Mutating a minibinder against a GNAT family acetyltransferase

The target was an acetyltransferase (GNAT) family protein from Propionibacteriaceae, or possibly one domain of it: MAPPRYRSARRDESLLVAALTMQAARAEGRTIPEKFMDRFAETWLALDGQHPVWICEFDGEHVGFLQAARIRPLPWPGVSGGGELREERLFVRAEHAAQGFDVGLRAAAAAWSASRGVRWVPADG

The starting design was a minibinder of 92 residues: MSEEEARRRVERLLREIKFIVEFADLTNEMAFRFGKNMAKRVIESGYSADDIKEIKENLLRLLKENGFSDETIERTREYWERKIKEYERRNQ

Here is the predicted structure of the unmutated complex.
């Protein structure tokens, strides 16, 4: 059995991220508008880079994701801070709950942030 | 792009399509809109004509296997076939 893998969603994966977002929304009891995937795909491209997403892959499946917001400060002399990466949404499919995929997704976002000098702000913070 | 890289690209896309069709709980209308958006992406992404046709056939098969209506499957097929003809005309 292969271990879970955590990776950044690619720019061309708007429909995959939309599908995972729909699953998360349904888990909260929300109704999905008929044109949701169209609008998600348009917004994903328009906001390119501002809402990084990590995807958890396990056993050949997409089993969860973490969506974040990138907050970038204006430059200031003598300050080298890279801003923040703030958790917006974390979802793991119910049949994979309690397998640590939520911890792994947060770890991937944290590692990404650390490598860039960006402050990681998880939810519950 | 090498033939090996092109094959891996197609396989990755087909896994994405399979996940969405099987696990996003799409209505028939959402499935058609998904298929339409996928066609637009694929046509503009530098796949070969043969790969585009392979992707189309796999999408249609997945829709059928997952119980989408014949109307949805036919609307999706017609959209893809129109876009493939436009693609082939532009590249001839």

The site was mostly helical, with a hydrophobic patch formed by target L15, L16, A19, L20 and M37 and a polar surround that included D12, E13, Q23, R26, E34 and D38. The binder met it with two helices and the loop between them. All structures and binding effects here were computed, not measured. Each trial mutated the best design so far, the incumbent, and was judged against it.

Trial 1 modified the binder through F19W and M30Q, and its predicted affinity rose sharply. In the first helix, binder F19 had rested on target L16, L20 and H62; the larger indole kept those contacts and reached Q23, E61 and R93 as well. In the second helix, binder M30 had lain against target I32 and E34, whereas glutamine touched M22. Binder D25 lost its salt bridge to target R26. The wider reach of tryptophan is an attractive explanation, but neither mutation was tested alone. Both were carried forward.

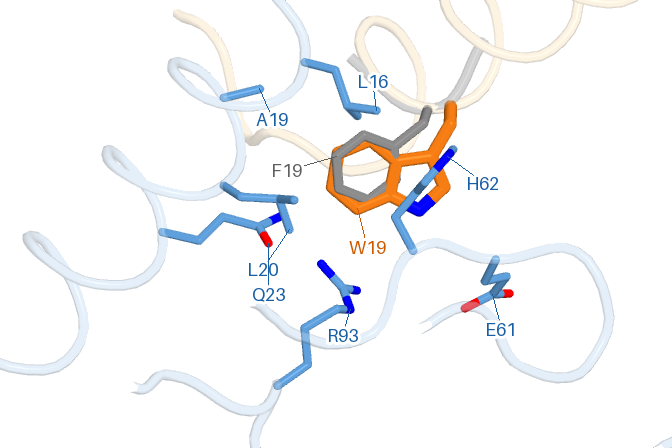
F19W, with the old side chain gray, the new one orange and target residues blue, including L16, L20, Q23, E61, H62 and R93. Here and below, any dashes link polar atoms that lie close in one sampled model; some don't hold up in repeat predictions, and the text doesn't count them.

With L26M, in trial 2, the binder was predicted to hold the target more firmly. This loop leucine had only grazed target M22 and R26, and methionine merely added a light touch on M37. Its neighbors gained more: binder A24 settled on target A19, binder D25 leaned on target R26, and binder T27 hydrogen bonded to target E34. I suspect the flexible, unbranched side chain let the loop seat better. This design became the incumbent.

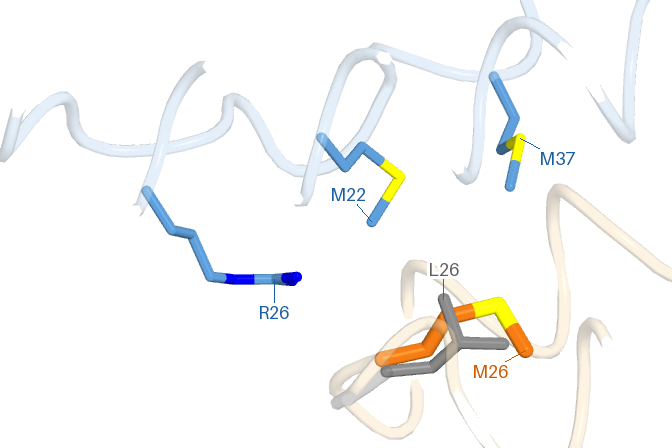
L26M beside target M22, R26 and M37.

Looking at E29K with Q30W, in trial 3, the computed verdict was strongly unfavorable. In the incumbent, both binder residues lay against target E34 at the start of the second helix, and binder Q30 now hydrogen bonded to the backbone of target I32 and P33. The mutant could not be placed reliably, so there were no new contacts to read. Replacing a backbone-binding amide with a bulky ring could be costly, though the charge reversal may have contributed. Neither was kept.

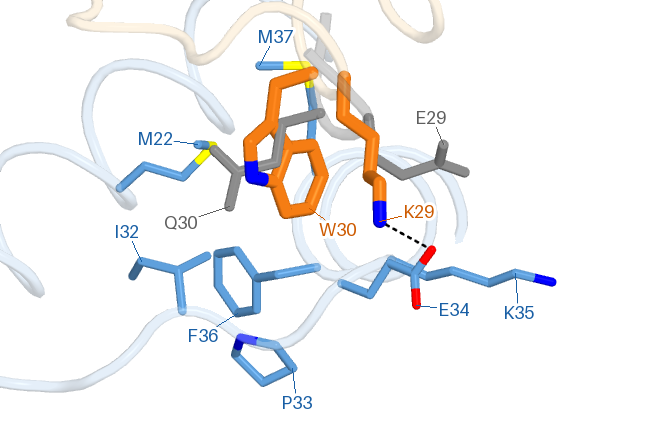
Q30W and E29K near target M22, I32, P33 and E34.

My read on R33W, in trial 4, was probably no real difference in predicted affinity. Binder R33, in the second helix, had contacted target K35 and D38, forming a salt bridge with the aspartate while sitting near the lysine's like charge. Tryptophan kept the packing and removed both attraction and repulsion, which may have roughly cancelled. Salt bridges from binder K36 to target D38 and binder R41 to target D12 also went, while some packing was gained elsewhere. The incumbent stayed.

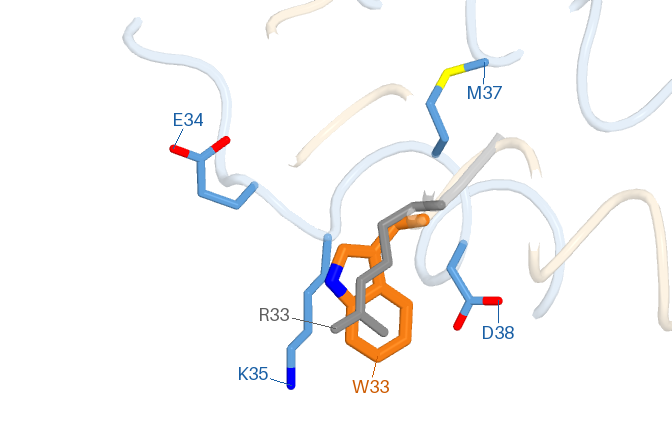
R33W with target E34, K35, M37 and D38.

Evaluating E16L with E29W, in trial 5, predicted much poorer binding. Binder E16, in the first helix, had rested on target L16 near E13, and binder E29 on target E34. Taking acids away from acidic neighbors looks sensible, yet no trustworthy bound arrangement emerged. The old contacts did not explain so large a loss, and the pair was dropped.

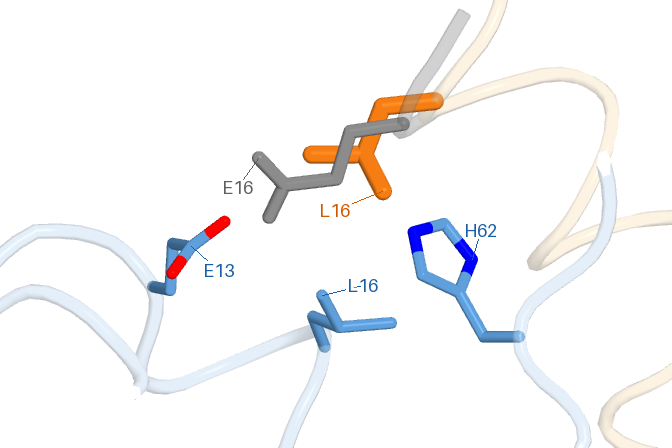
E16L with target E13, L16 and H62.

The modelled effect of D25E and R33F, in trial 6, was neutral. In the binder's loop, glutamate kept the backbone hydrogen bond to target R26 but lost the packing that aspartate had made there. Phenylalanine at binder position 33 lay on target K35 and D38, as tryptophan had, again suggesting that an aromatic ring could stand in for arginine and its salt bridge. The incumbent was unchanged.

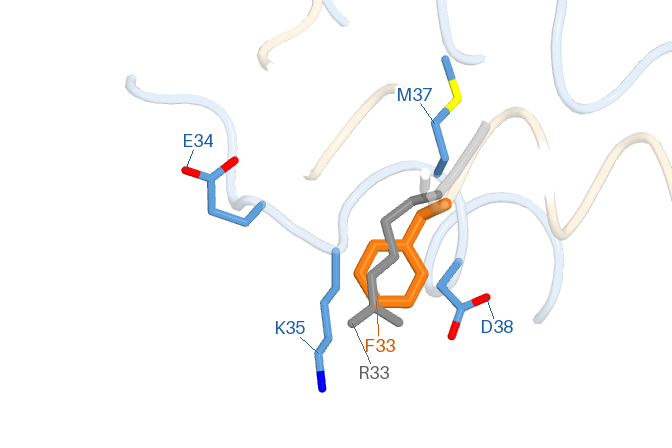
R33F with target E34, K35, M37 and D38.

Trial 7 altered the binder through F23G and M26L, and its expected affinity fell. At the end of the first helix, glycine preserved phenylalanine's backbone hydrogen bond to target Q23. Leucine still brushed target M22, R26 and M37, but the contacts that binder A24, D25 and T27 had gained with methionine disappeared. Undoing L26M could therefore account for the decline, leaving the glycine's share uncertain. Both were discarded.

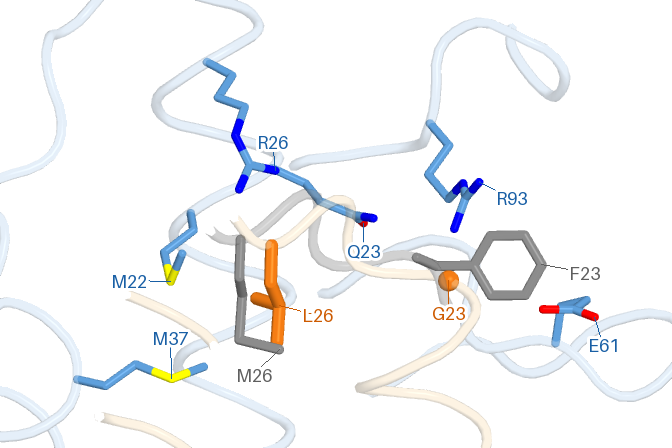
F23G and M26L among target M22, Q23, R26, M37 and E61.

With M38R, in trial 8, the binder held the target far less firmly in the prediction. Binder M38, in the second helix, had sat against target L15, which arginine scarcely touched. Binder K36 and N37 also lost their polar links to target D38, and binder A24 came off target A19. As a single mutation this was informative: a charged group probably suited the hydrophobic patch poorly and disturbed the seating of the helix. Methionine stayed.

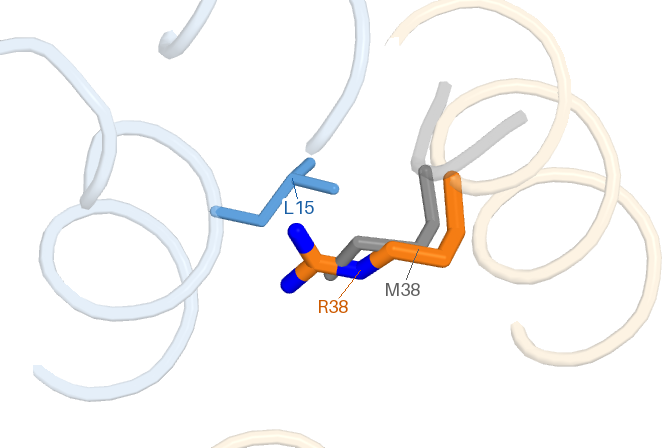
M38R beside target L15.

For F23Y with E29H, in trial 9, the predicted binding verdict was unfavorable. Tyrosine kept the backbone hydrogen bond to target Q23 and added a hydrogen bond to E61, while histidine lay on target E34 as glutamate had. Elsewhere, binder Q30 lost its bond to the backbone of target P33, and binder K36 its salt bridge to target D38. The new bond apparently did not repay the costs, although I could not assign those to either mutation. The incumbent stood.

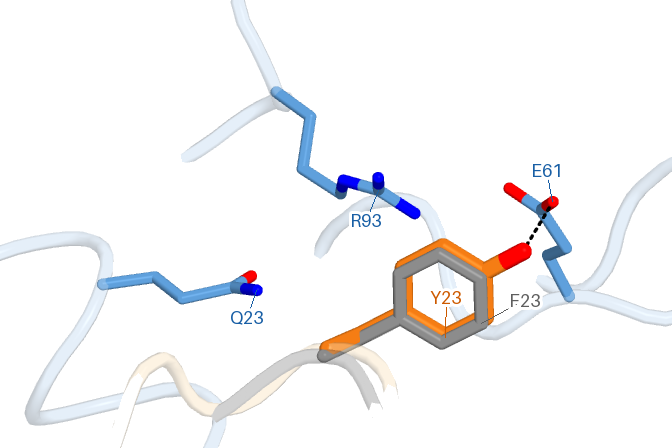
F23Y with target Q23, E61 and R93.

My read on I20P with Q30Y, in trial 10, was a large loss in computed affinity. Binder I20 had nestled among target L15, L16 and A19, and binder Q30 had bonded to the backbone of target I32 and P33. No dependable complex was obtained for the mutant. Proline lacks the amide hydrogen that a helix relies on and may have distorted the first helix, while tyrosine cannot reproduce glutamine's bonding geometry. Either might have sufficed, and neither was retained.

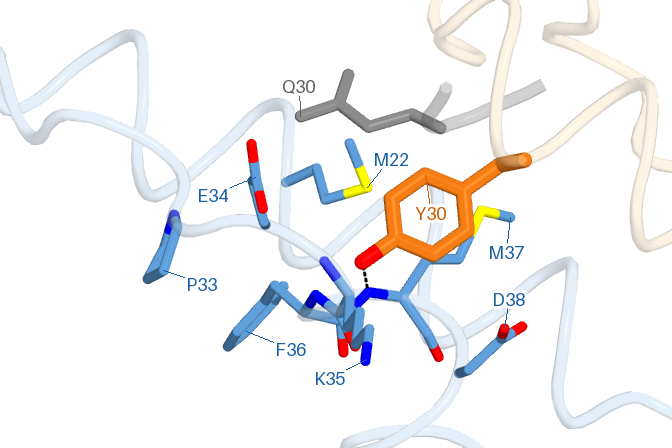
Q30Y near target M22, P33, E34, K35 and M37.

Modelling I20F alone, in trial 11, suggested much poorer binding. The isoleucine's fit against target L15, L16 and A19 gave way to a complex too uncertain to interpret. Since phenylalanine is also hydrophobic, I would infer that size and shape mattered here, with too little room for a rigid ring. Isoleucine remained.

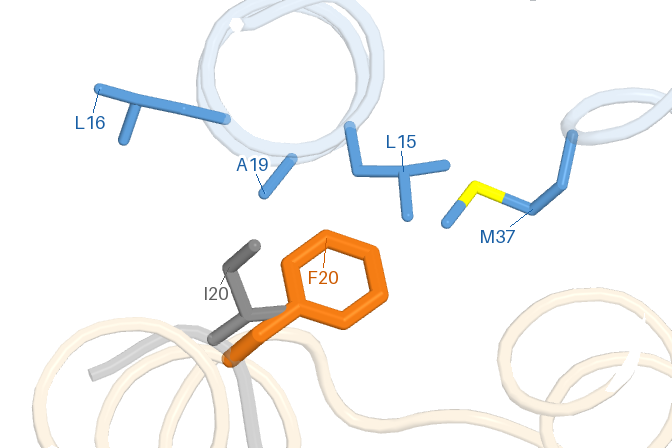
I20F with target L15, L16, A19 and M37.

The predicted effect of D25N and Q30G, in trial 12, was severely detrimental. Asparagine kept the loop's backbone bond to target R26 but not the packing, much as glutamate had in a neutral trial. Glycine gave up the contacts with target I32, P33 and E34 and only skimmed M37, and binder T27 lost its hydrogen bond to target E34. That pointed toward the missing glutamine, perhaps compounded by glycine's weak helix preference, without isolating it. The pair was rejected.

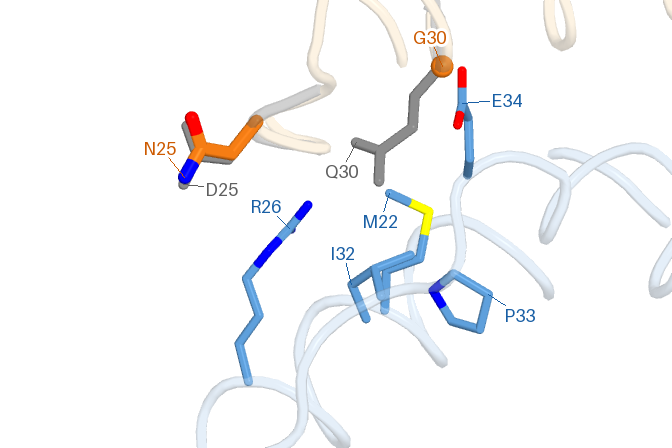
Q30G and D25N with target M22, R26, I32, P33 and E34.

Trial 13 changed the binder through N37Q and E44D, both in the second helix, and its computed affinity held steady. Binder N37 had touched target L15 and hydrogen bonded to D38; the longer glutamine did both and also packed against target D38 and A41. Neither acid at binder position 44 made a lasting contact with the target. The added packing brought no evident benefit, and the incumbent stayed.

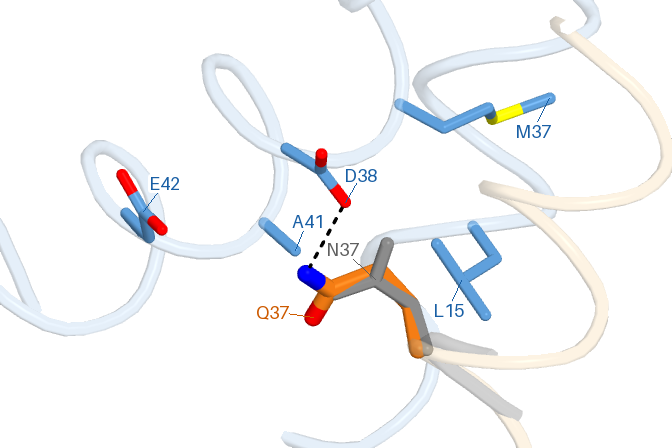
N37Q with target L15, M37, D38, A41 and E42.

With E16D, in trial 14, the binder was expected to hold the target less firmly. The shorter acid gained a hydrogen bond to target H62 but left target L16, while remaining near the like charge of E13. Binder I20 also lost contact with target L15, and binder Q30 its bond to target P33. Glutamate may offer a useful combination of reach and polarity, which would also fit the earlier loss involving leucine here. It was retained.

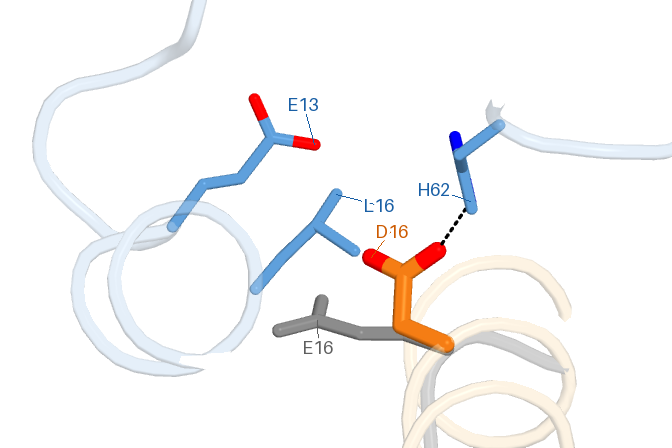
E16D with target E13, L16 and H62.

Looking at M26E with K36N, in trial 15, the modelled verdict was heavily unfavorable. Binder M26 had lain lightly by target M22, R26 and M37, and binder K36, in the second helix, had paired with target D38. The mutant found no convincing position on the target. Because that salt bridge had vanished without a net penalty in trial 4, I would sooner suspect the charge placed near two target methionines, though the mutations were not separated. Neither went forward.

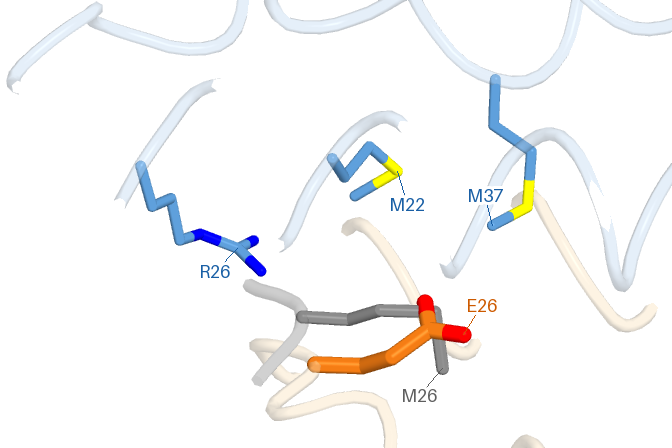
M26E beside target M22, R26 and M37.

My read on N37Q alone, in trial 16, was probably no real change in predicted binding. Glutamine again preserved the contact with target L15 and the hydrogen bond to D38, and added packing on D38 and A41. This made it unlikely that E44D had been masking a gain, and asparagine stayed.

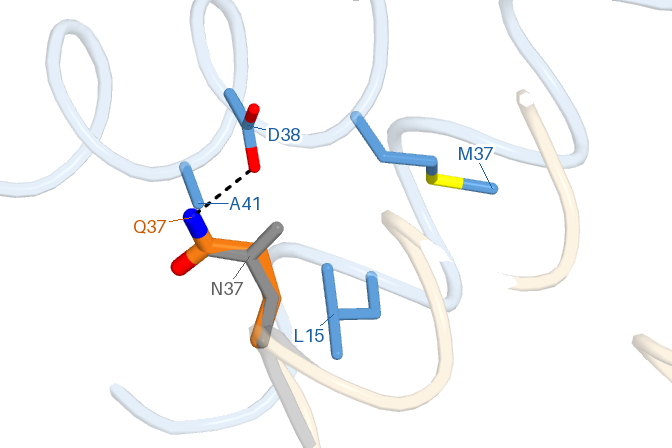
N37Q with target L15, M37, D38 and A41.

The best design was thus the one from trial 2, carrying F19W, L26M and M30Q, with a confidently modelled interface and far better predicted binding than the start: MSEEEARRRVERLLREIKWIVEFADMTNEQAFRFGKNMAKRVIESGYSADDIKEIKENLLRLLKENGFSDETIERTREYWERKIKEYERRNQ

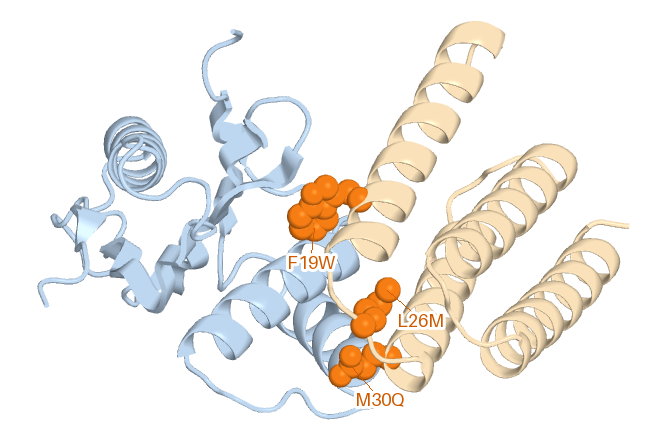
The whole final complex, with the target pale blue, the binder pale orange and the side chains changed by F19W, L26M and M30Q as orange spheres.

The predictions favored a binder that covered the target's hydrophobic patch with well-fitted nonpolar side chains. Binder W19 spanned target L16, L20 and H62, binder I20 sat among target L15, L16 and A19, and binder M38 and the untested F34 covered target L15. They also favored methionine at binder position 26, in a loop bonded to target R26 and E34, and glutamine at position 30, reaching the backbone of target I32 and P33, although that glutamine shared its credit with W19. Glutamate was best left at binder position 16 and, on the evidence of paired mutations only, at 29. Binder position 33 tolerated arginine or an aromatic ring, and 37 either amide.

The clearest things to avoid in the binder were phenylalanine at 20, arginine at 38 and a shortened acid at 16. Paired mutations also cautioned against proline at 20, an acid at 26, and glycine or aromatic rings at 30. An added contact or hydrogen bond was not in itself enough to improve predicted binding.